Student: The target is an ankyrin repeat domain-containing protein from Flavobacteriales: MTQKGLNYDTKILVAWGESISGNKKITEWLMKNGYSELGLFHFALRNEARSRQWLLDNKASHLLALINGIEGNKDALKWLKDHQFELLFKMALVGDGHEDVYEDLNKTGFKLFAMLAKKMNQVKQEIEEQNNDIHRISRD

The starting design is a 65-residue minibinder: MLAALLDDDADDDVAFEYAKLFIDEYFPGDFDGREKLESYRELLGEEESRKVYRALARLYIDFEQ

Backbone model:
């Protein structure tokens, strides 16, 4: 399995993970140092529409497809697989909560990418929890 | 904590100790460096986390430049 679409140095992948987890200073560093697609991924994962549009318009459709796949979009998952983004396809499944795929990535030598995808899952779970709490607020 | 962390052939235990000291002393912002290092070890296991510690230390050196 190749790292198609994620051929970055380990330093950059670690920076991306810090950005996914909410490190704003490292998100800004990515933006300023030629990794705008990874810095904007932070906002796009968090439902920011302009960042999602930027990924589409700036040759980062594979990262947008990852986000849509994490959100359960079957067409995005098919798109990743049809374009040989097998690693991103598996990461989308991990981001959508598929624990068996998380364990598969760990066992097959992709531990860092399994961790990155788990961080994405945690972000989506936190957003869903916040949305559920808002909907449960009683009328005052 | 510079030269040993930058060497590709540096001892992993030395690089790990330098990363811990650097992150503990100089980790910017609102992060607890020790908790961050431990979370990487828990998620990745011993071998992979050592690679991440080196990368993280190099990132923070670049960040401070």
């Amino acid at each position: 399995m190749t790292q198609k679409g994620l051929n970055y140095d380990t330093k950059i992948l670690v920076a991306w993970g810090e950005s996914i987890s909410g490190n704003k200073k490292i998100t800004e560093w990515l933006m300023k140092n030629g990794y705008s697609e990874l810095g904007l991924f932070h906002f796009a994962l968090r439902n920011e529409a302009r960042s999602r549009q930027w990924l589409l318009d700036n040759k980062a459709s594979h990262l947008l497809a990852l986000i849509n796949g994490i959100e359960g979009n079957k067409d995005a998952l098919k798109w990743l697989k049809d374009h040989q983004f097998e690693l991103l396809f598996k990461m989308a499944l991990v981001g959508d909560g598929h624990e068996d795929v998380y364990e598969d990535l760990n066992k097959t030598g992709f531990k860092l990418f399994a961790m990155l995808a788990k961080k994405m899952n945690q972000v989506k779970q936190e957003i869903e929890e916040q949305n559920n709490d808002i909907h449960r607020i009683s009328r005052d | 904590m510079l030269a040993a962390l930058l060497d590709d052939d540096a001892d992993d235990d030395v690089a790990f100790e330098y990363a811990k000291l650097f992150i503990d002393e100089y980790f910017p912002g609102d992060f607890d460096g020790r908790e961050k290092l431990e979370s990487y070890r828990e998620l990745l296991g011993e071998e992979e986390s050592r690679k991440v510690y080196r990368a993280l230390a190099r990132l923070y050196i670049d960040f401070e430049q």

How does it sit?

Tutor: Every structure and binding outcome here is computed, not measured. From binder helix 3, Lys36 forms a salt bridge and Tyr40 a hydrogen bond with target Glu18, while Tyr40, Leu43 and Leu44 rest against target Met115. From helix 4, Val52, Ala55 and Leu56 cover target Val14, Leu59 and Phe63 meet target Trp29, and Asp62 pairs with target Lys11.

Student: With that as the current lead, how would you categorise isoleucine in place of Tyr40?

Tutor: Affinity-reducing, by prediction. Isoleucine lacks the hydroxyl that bonds to target Glu18 and the ring that lies against Met115. Those losses probably matter, though the candidate's placement is uncertain.

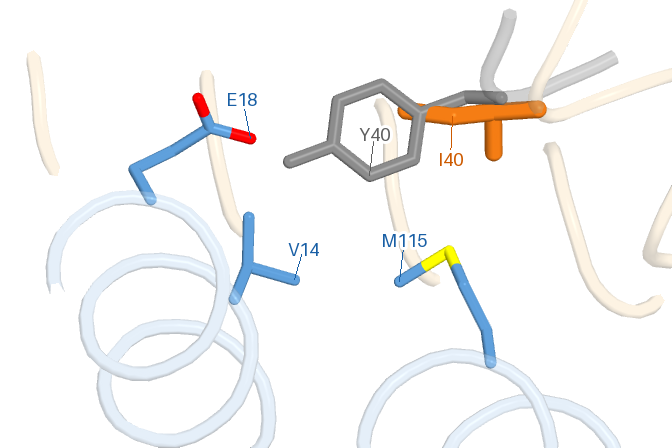
Isoleucine in place of Tyr40 near target Val14, Glu18 and Met115, with the old side chain gray, the new orange and target residues blue. Only one of the repeated predictions is pictured each time, with dashes for its possible hydrogen bonds; the description keeps to bonds found in a majority of the models.

Student: Is the binder worse with glycine in place of Leu56 and isoleucine in place of Phe63?

Tutor: Yes, it is predicted to bind worse. Glycine offers target Val14 no side chain and may loosen the helix, while isoleucine removes the ring beside target Lys25 and Trp29. Either could be responsible.

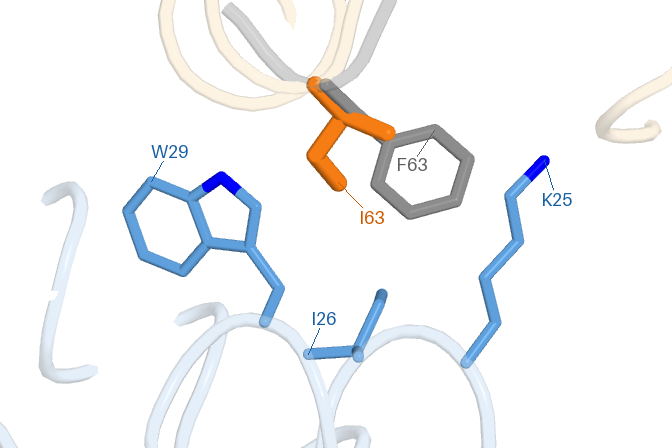
Isoleucine in place of Phe63, with target Lys25, Ile26 and Trp29.

Student: Does lysine in place of Val52 improve complementarity?

Tutor: No, predicted binding worsens greatly, and no reliable arrangement emerges. Valine touches target Val14, a nonpolar spot where a long, charged side chain is probably costly to bury.

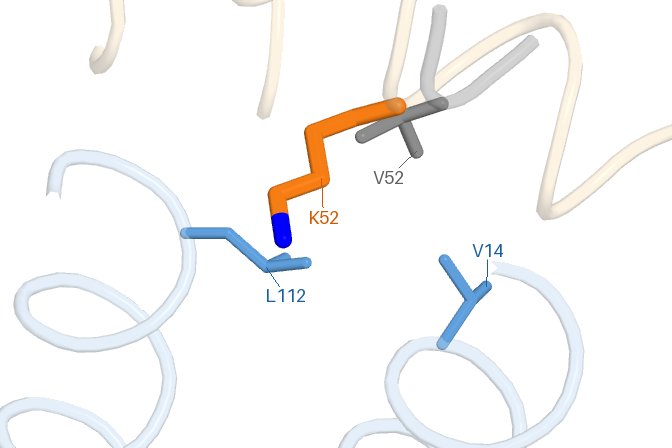
Lysine in place of Val52, overlaid on the earlier pose, with target Val14 and Leu112.

Student: Could glutamate in place of Lys36 and lysine in place of Leu43 weaken the interaction?

Tutor: Yes, a large weakening is expected. The salt bridge with target Glu18 would become a meeting of like charges, and target Met115 would face a charge instead of leucine. Their shares cannot be separated.

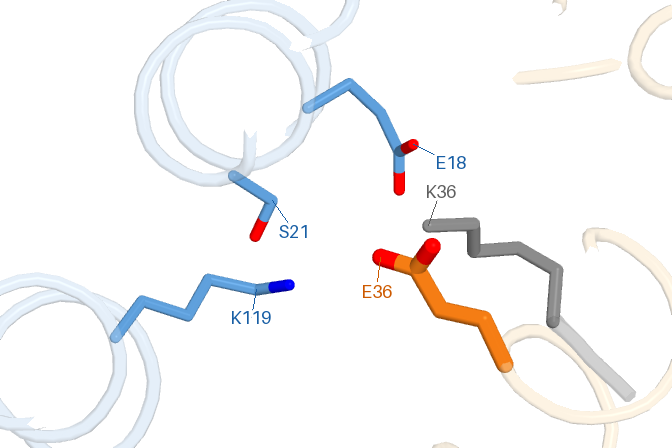
Glutamate in place of Lys36, with target Glu18, Ser21 and Lys119.

Student: With histidine in place of Phe31, glutamine in place of Val52 and valine in place of Leu56, would binding suffer?

Tutor: Yes, modelled binding suffers badly. Phe31, in a loop, has no lasting target contact, but the other two cover target Val14. Making one polar and the other shorter plausibly spoils that patch.

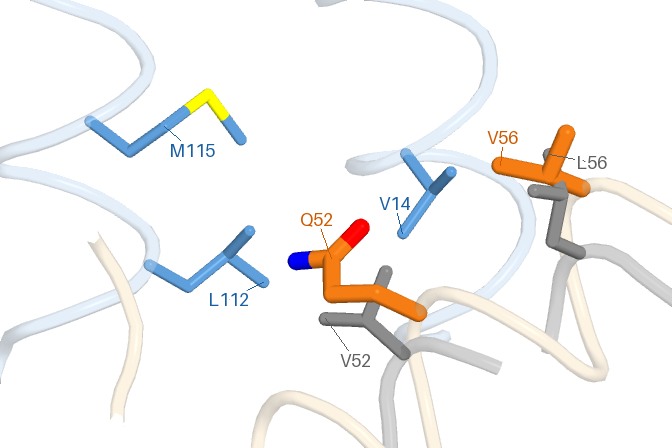
Glutamine in place of Val52 and valine in place of Leu56, with target Val14, Leu112 and Met115.

Student: What is your verdict on aspartate in place of Glu48 and isoleucine in place of Leu59?

Tutor: A predicted hindrance. Glu48 lies against target Lys111, and Leu59 nestles among target Lys11, Ala15, Ile26 and Trp29. Shorter reach or different branching may upset those fits despite the similar chemistry.

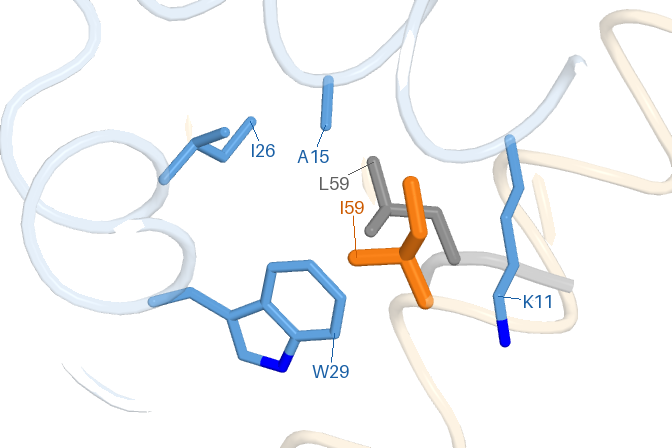
Isoleucine in place of Leu59, with target Lys11, Ala15, Ile26 and Trp29.

Student: How would you categorise glutamate in place of Gly29, tyrosine in place of Phe31 and aspartate in place of Phe63?

Tutor: Affinity-reducing, as computed. Neither loop residue holds the target, so I suspect the loss of Phe63's ring against target Lys25 and Trp29, although the loop edits could act indirectly.

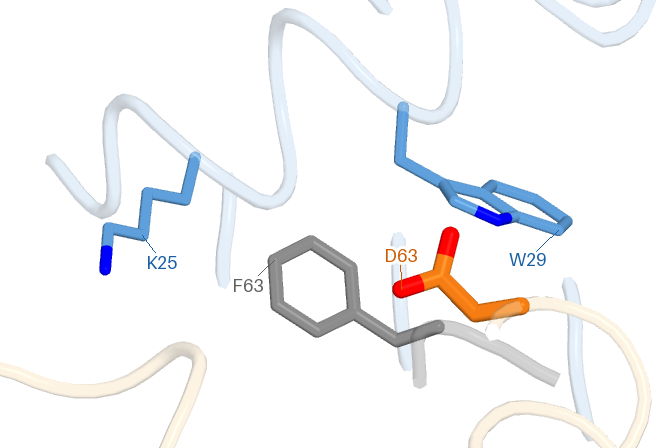
Aspartate in place of Phe63, with target Lys25 and Trp29.

Student: Is a candidate with valine in place of Leu43 and lysine in place of Leu56 worse than the current lead?

Tutor: Yes, far worse in prediction. Valine has less reach toward target Met115, and lysine brings charge to target Val14, so both hydrophobic contacts may suffer.

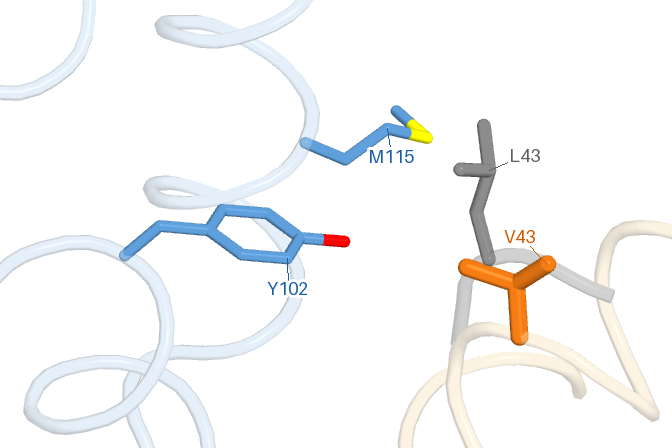
Valine in place of Leu43, overlaid on the earlier pose, with target Tyr102 and Met115.

Student: Do arginine in place of Leu43 and phenylalanine in place of Leu44 improve the fit?

Tutor: No, computed binding worsens sharply. Both leucines meet target Met115, and Leu44 also meets target Lys111. Charge or extra bulk may fit poorly, but no dependable structure shows which.

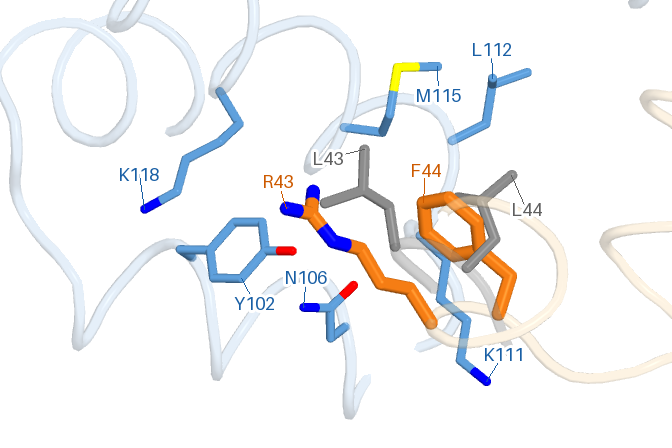
Arginine in place of Leu43 and phenylalanine in place of Leu44, with target residues including Lys111, Leu112 and Met115.

Student: Could tryptophan in place of Asp62 weaken the interaction?

Tutor: Yes, it is predicted to. Tryptophan cannot keep the salt bridge with target Lys11, and its larger surface apparently does not compensate.

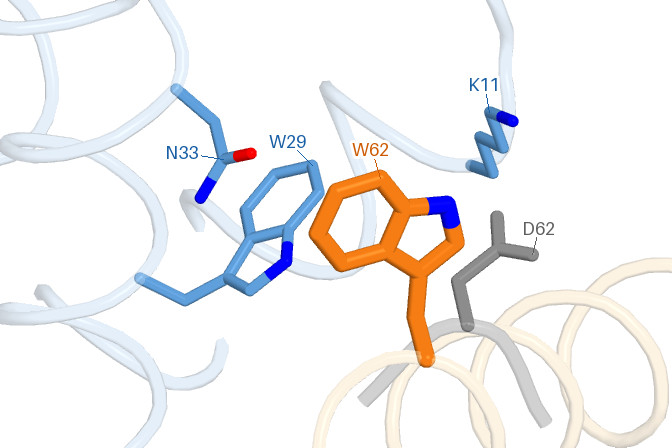
Tryptophan in place of Asp62, with target Lys11, Trp29 and Asn33.

Student: Would binding suffer with tyrosine in place of Lys36, glycine in place of Ala57 and phenylalanine in place of Asp62?

Tutor: Yes, predicted binding suffers. The aromatics forfeit the salt bridges to target Glu18 and Lys11. Ala57 makes no regular target contact, but glycine could destabilise helix 4.

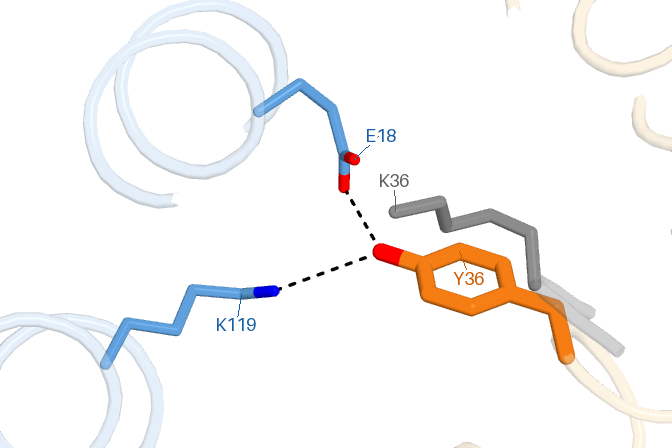
Tyrosine in place of Lys36, with target Glu18 and Lys119.

Student: Is leucine in place of Lys51 a help, a hindrance or neither?

Tutor: A large predicted help, and this candidate replaces the starting design as the current lead. The lysine, in helix 4, has no stable target contact, and leucine only grazes target Thr10. Elsewhere, binder Phe22 and Phe27 gain contact with target Ile26, and binder Tyr26 gains a backbone hydrogen bond to target Asn23. Removing the charge may let the whole binder settle better.

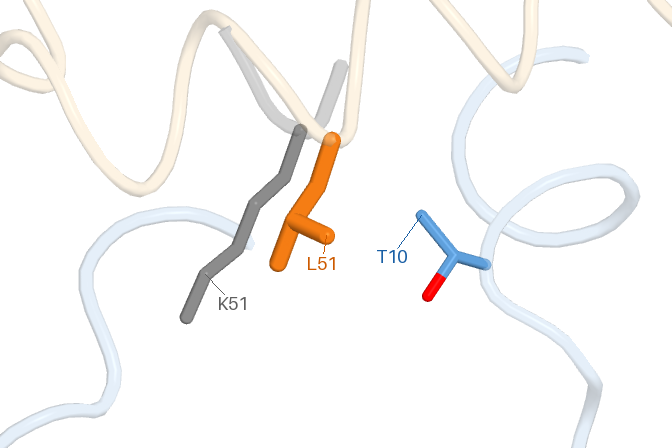
Leucine in place of Lys51, with target Thr10.

Student: How would you categorise adding tyrosine in place of Phe16, alanine in place of Ser49 and alanine in place of Val52?

Tutor: Affinity-enhancing in prediction, so all three join the current lead. Positions 16 and 49 form no steady contacts before or after. Ala52 only brushes target Val14, which binder Tyr40 now reaches, while Leu44 loses a backbone hydrogen bond to target Lys111. A small nonpolar residue seems acceptable at 52, but no single edit earns the credit.

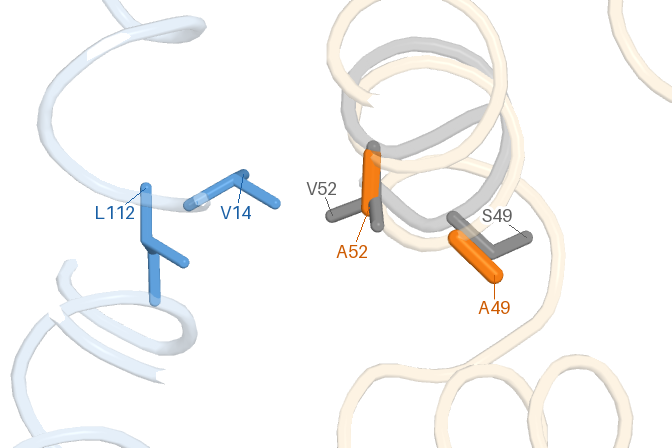
Alanine in place of both Val52 and Ser49, with target Val14 and Leu112.

Student: Is the binder worse with alanine in place of Pro28?

Tutor: Yes, it is modelled to bind far worse. The loop proline's light touch on target Asn23 disappears, as does Tyr26's backbone bond there, though Lys36 gains packing against target Glu18. Proline's rigidity may hold the loop in a useful shape.

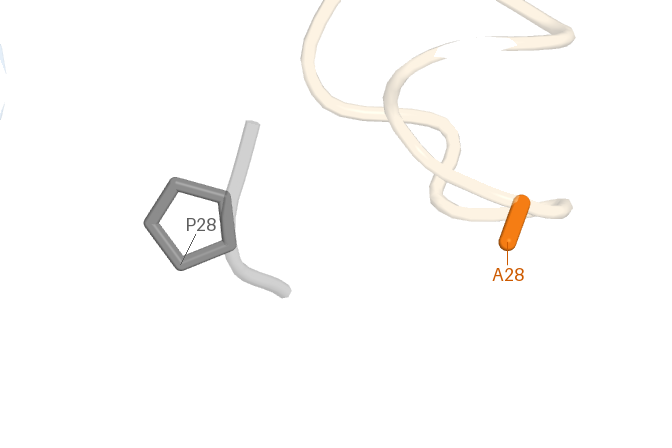
Alanine in place of Pro28, with the old binder overlaid on the new pose and no target residue near enough to draw.

Student: Do glutamate in place of Leu21, serine in place of Arg58 and leucine in place of Ile61 improve complementarity?

Tutor: No, predicted binding worsens greatly. Arg58, in helix 4, rests against target Lys11 despite their like charges, and serine makes a hydrogen bond there instead. Positions 21 and 61 have no consistent target contact. Binder Asp30 gains a salt bridge to target Lys25, but Phe22, Tyr26 and Phe27 lose their contacts with target Ile26, Asn23 and Glu18 respectively, which may outweigh the gains.

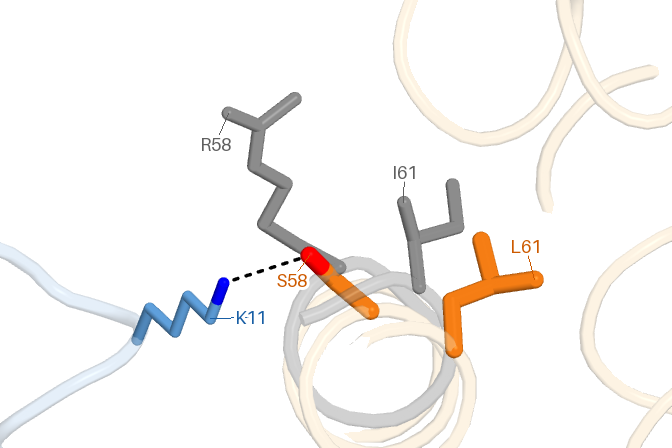
Serine in place of Arg58 and leucine in place of Ile61, with target Lys11.

Student: Could serine in place of Arg58 alone weaken the interaction?

Tutor: Yes, a large weakening is predicted. Serine hardly reaches target Lys11, and the same Phe22, Tyr26 and Phe27 contacts vanish. Relieving the repulsion is apparently not enough in this setting.

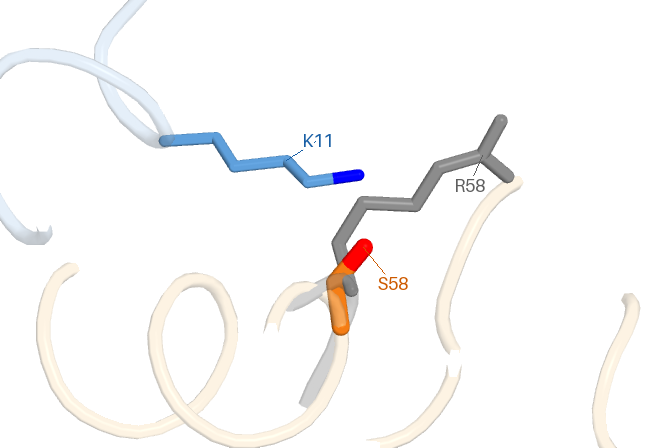
Serine in place of Arg58, with target Lys11.

Student: Would binding suffer with isoleucine in place of Phe31 together with serine in place of Arg58?

Tutor: No, predicted binding improves, making this the current lead. Ser58 both hydrogen-bonds to and packs against target Lys11. Phe22 and Phe27 keep their contacts, while Tyr26's bond to target Asn23 is lost and so seems dispensable. Only Ile31 distinguishes this from the previous candidate. Like the phenylalanine, it has no persistent target contact, so it may act through the loop's shape.

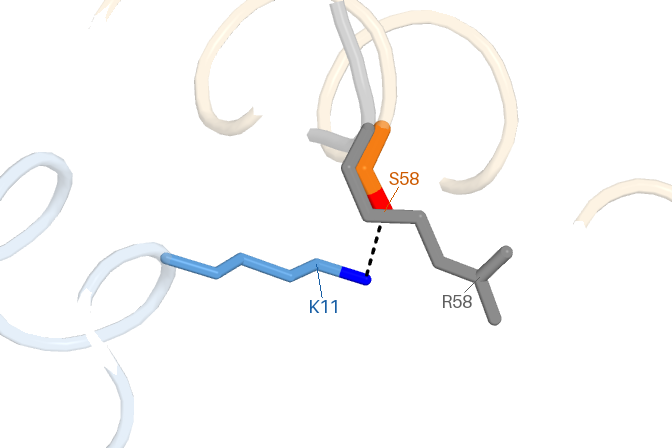
Serine in place of Arg58 in the candidate carrying Ile31, with target Lys11.

Student: Which design is best overall?

Tutor: That candidate, predicted to bind far better than the start. It carries Tyr16, Ile31, Ala49, Leu51, Ala52 and Ser58: MLAALLDDDADDDVAYEYAKLFIDEYFPGDIDGREKLESYRELLGEEEARLAYRALASLYIDFEQ

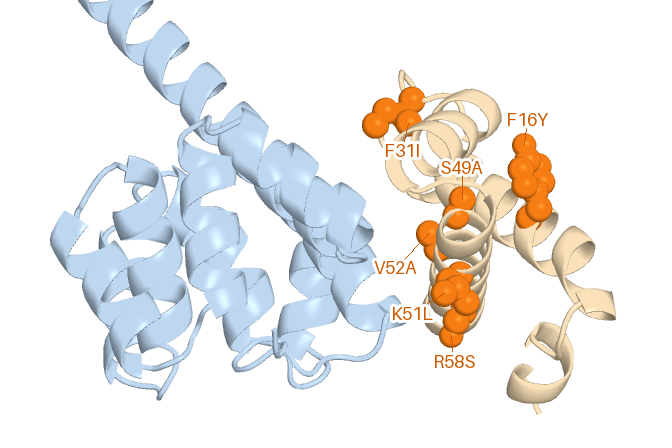
The final complex, with the target pale blue, the binder pale orange and side chains that differ from the start as orange spheres.

Student: What does this target want from a binder?

Tutor: The predictions favor a hydrophobic face with matched polar partners. Tyr40, Leu43 and Leu44 cover target Met115; Tyr40, Ala55 and Leu56 cover target Val14; Leu59 and Phe63 meet target Trp29; and Phe22 and Phe27 meet target Ile26. Target Glu18 takes a positive charge from Lys36 and a hydrogen bond from Tyr40, while target Lys11 takes a negative charge from Asp62.

They also favor leucine at binder position 51, a small nonpolar residue at 52 and proline at 28, with serine at 58 favored only alongside Ile31. They disfavor charge at 43, 52 or 56, losing the rings at 40 or 63, and trading salt bridges for aromatics, though several of these lessons rest on combined edits.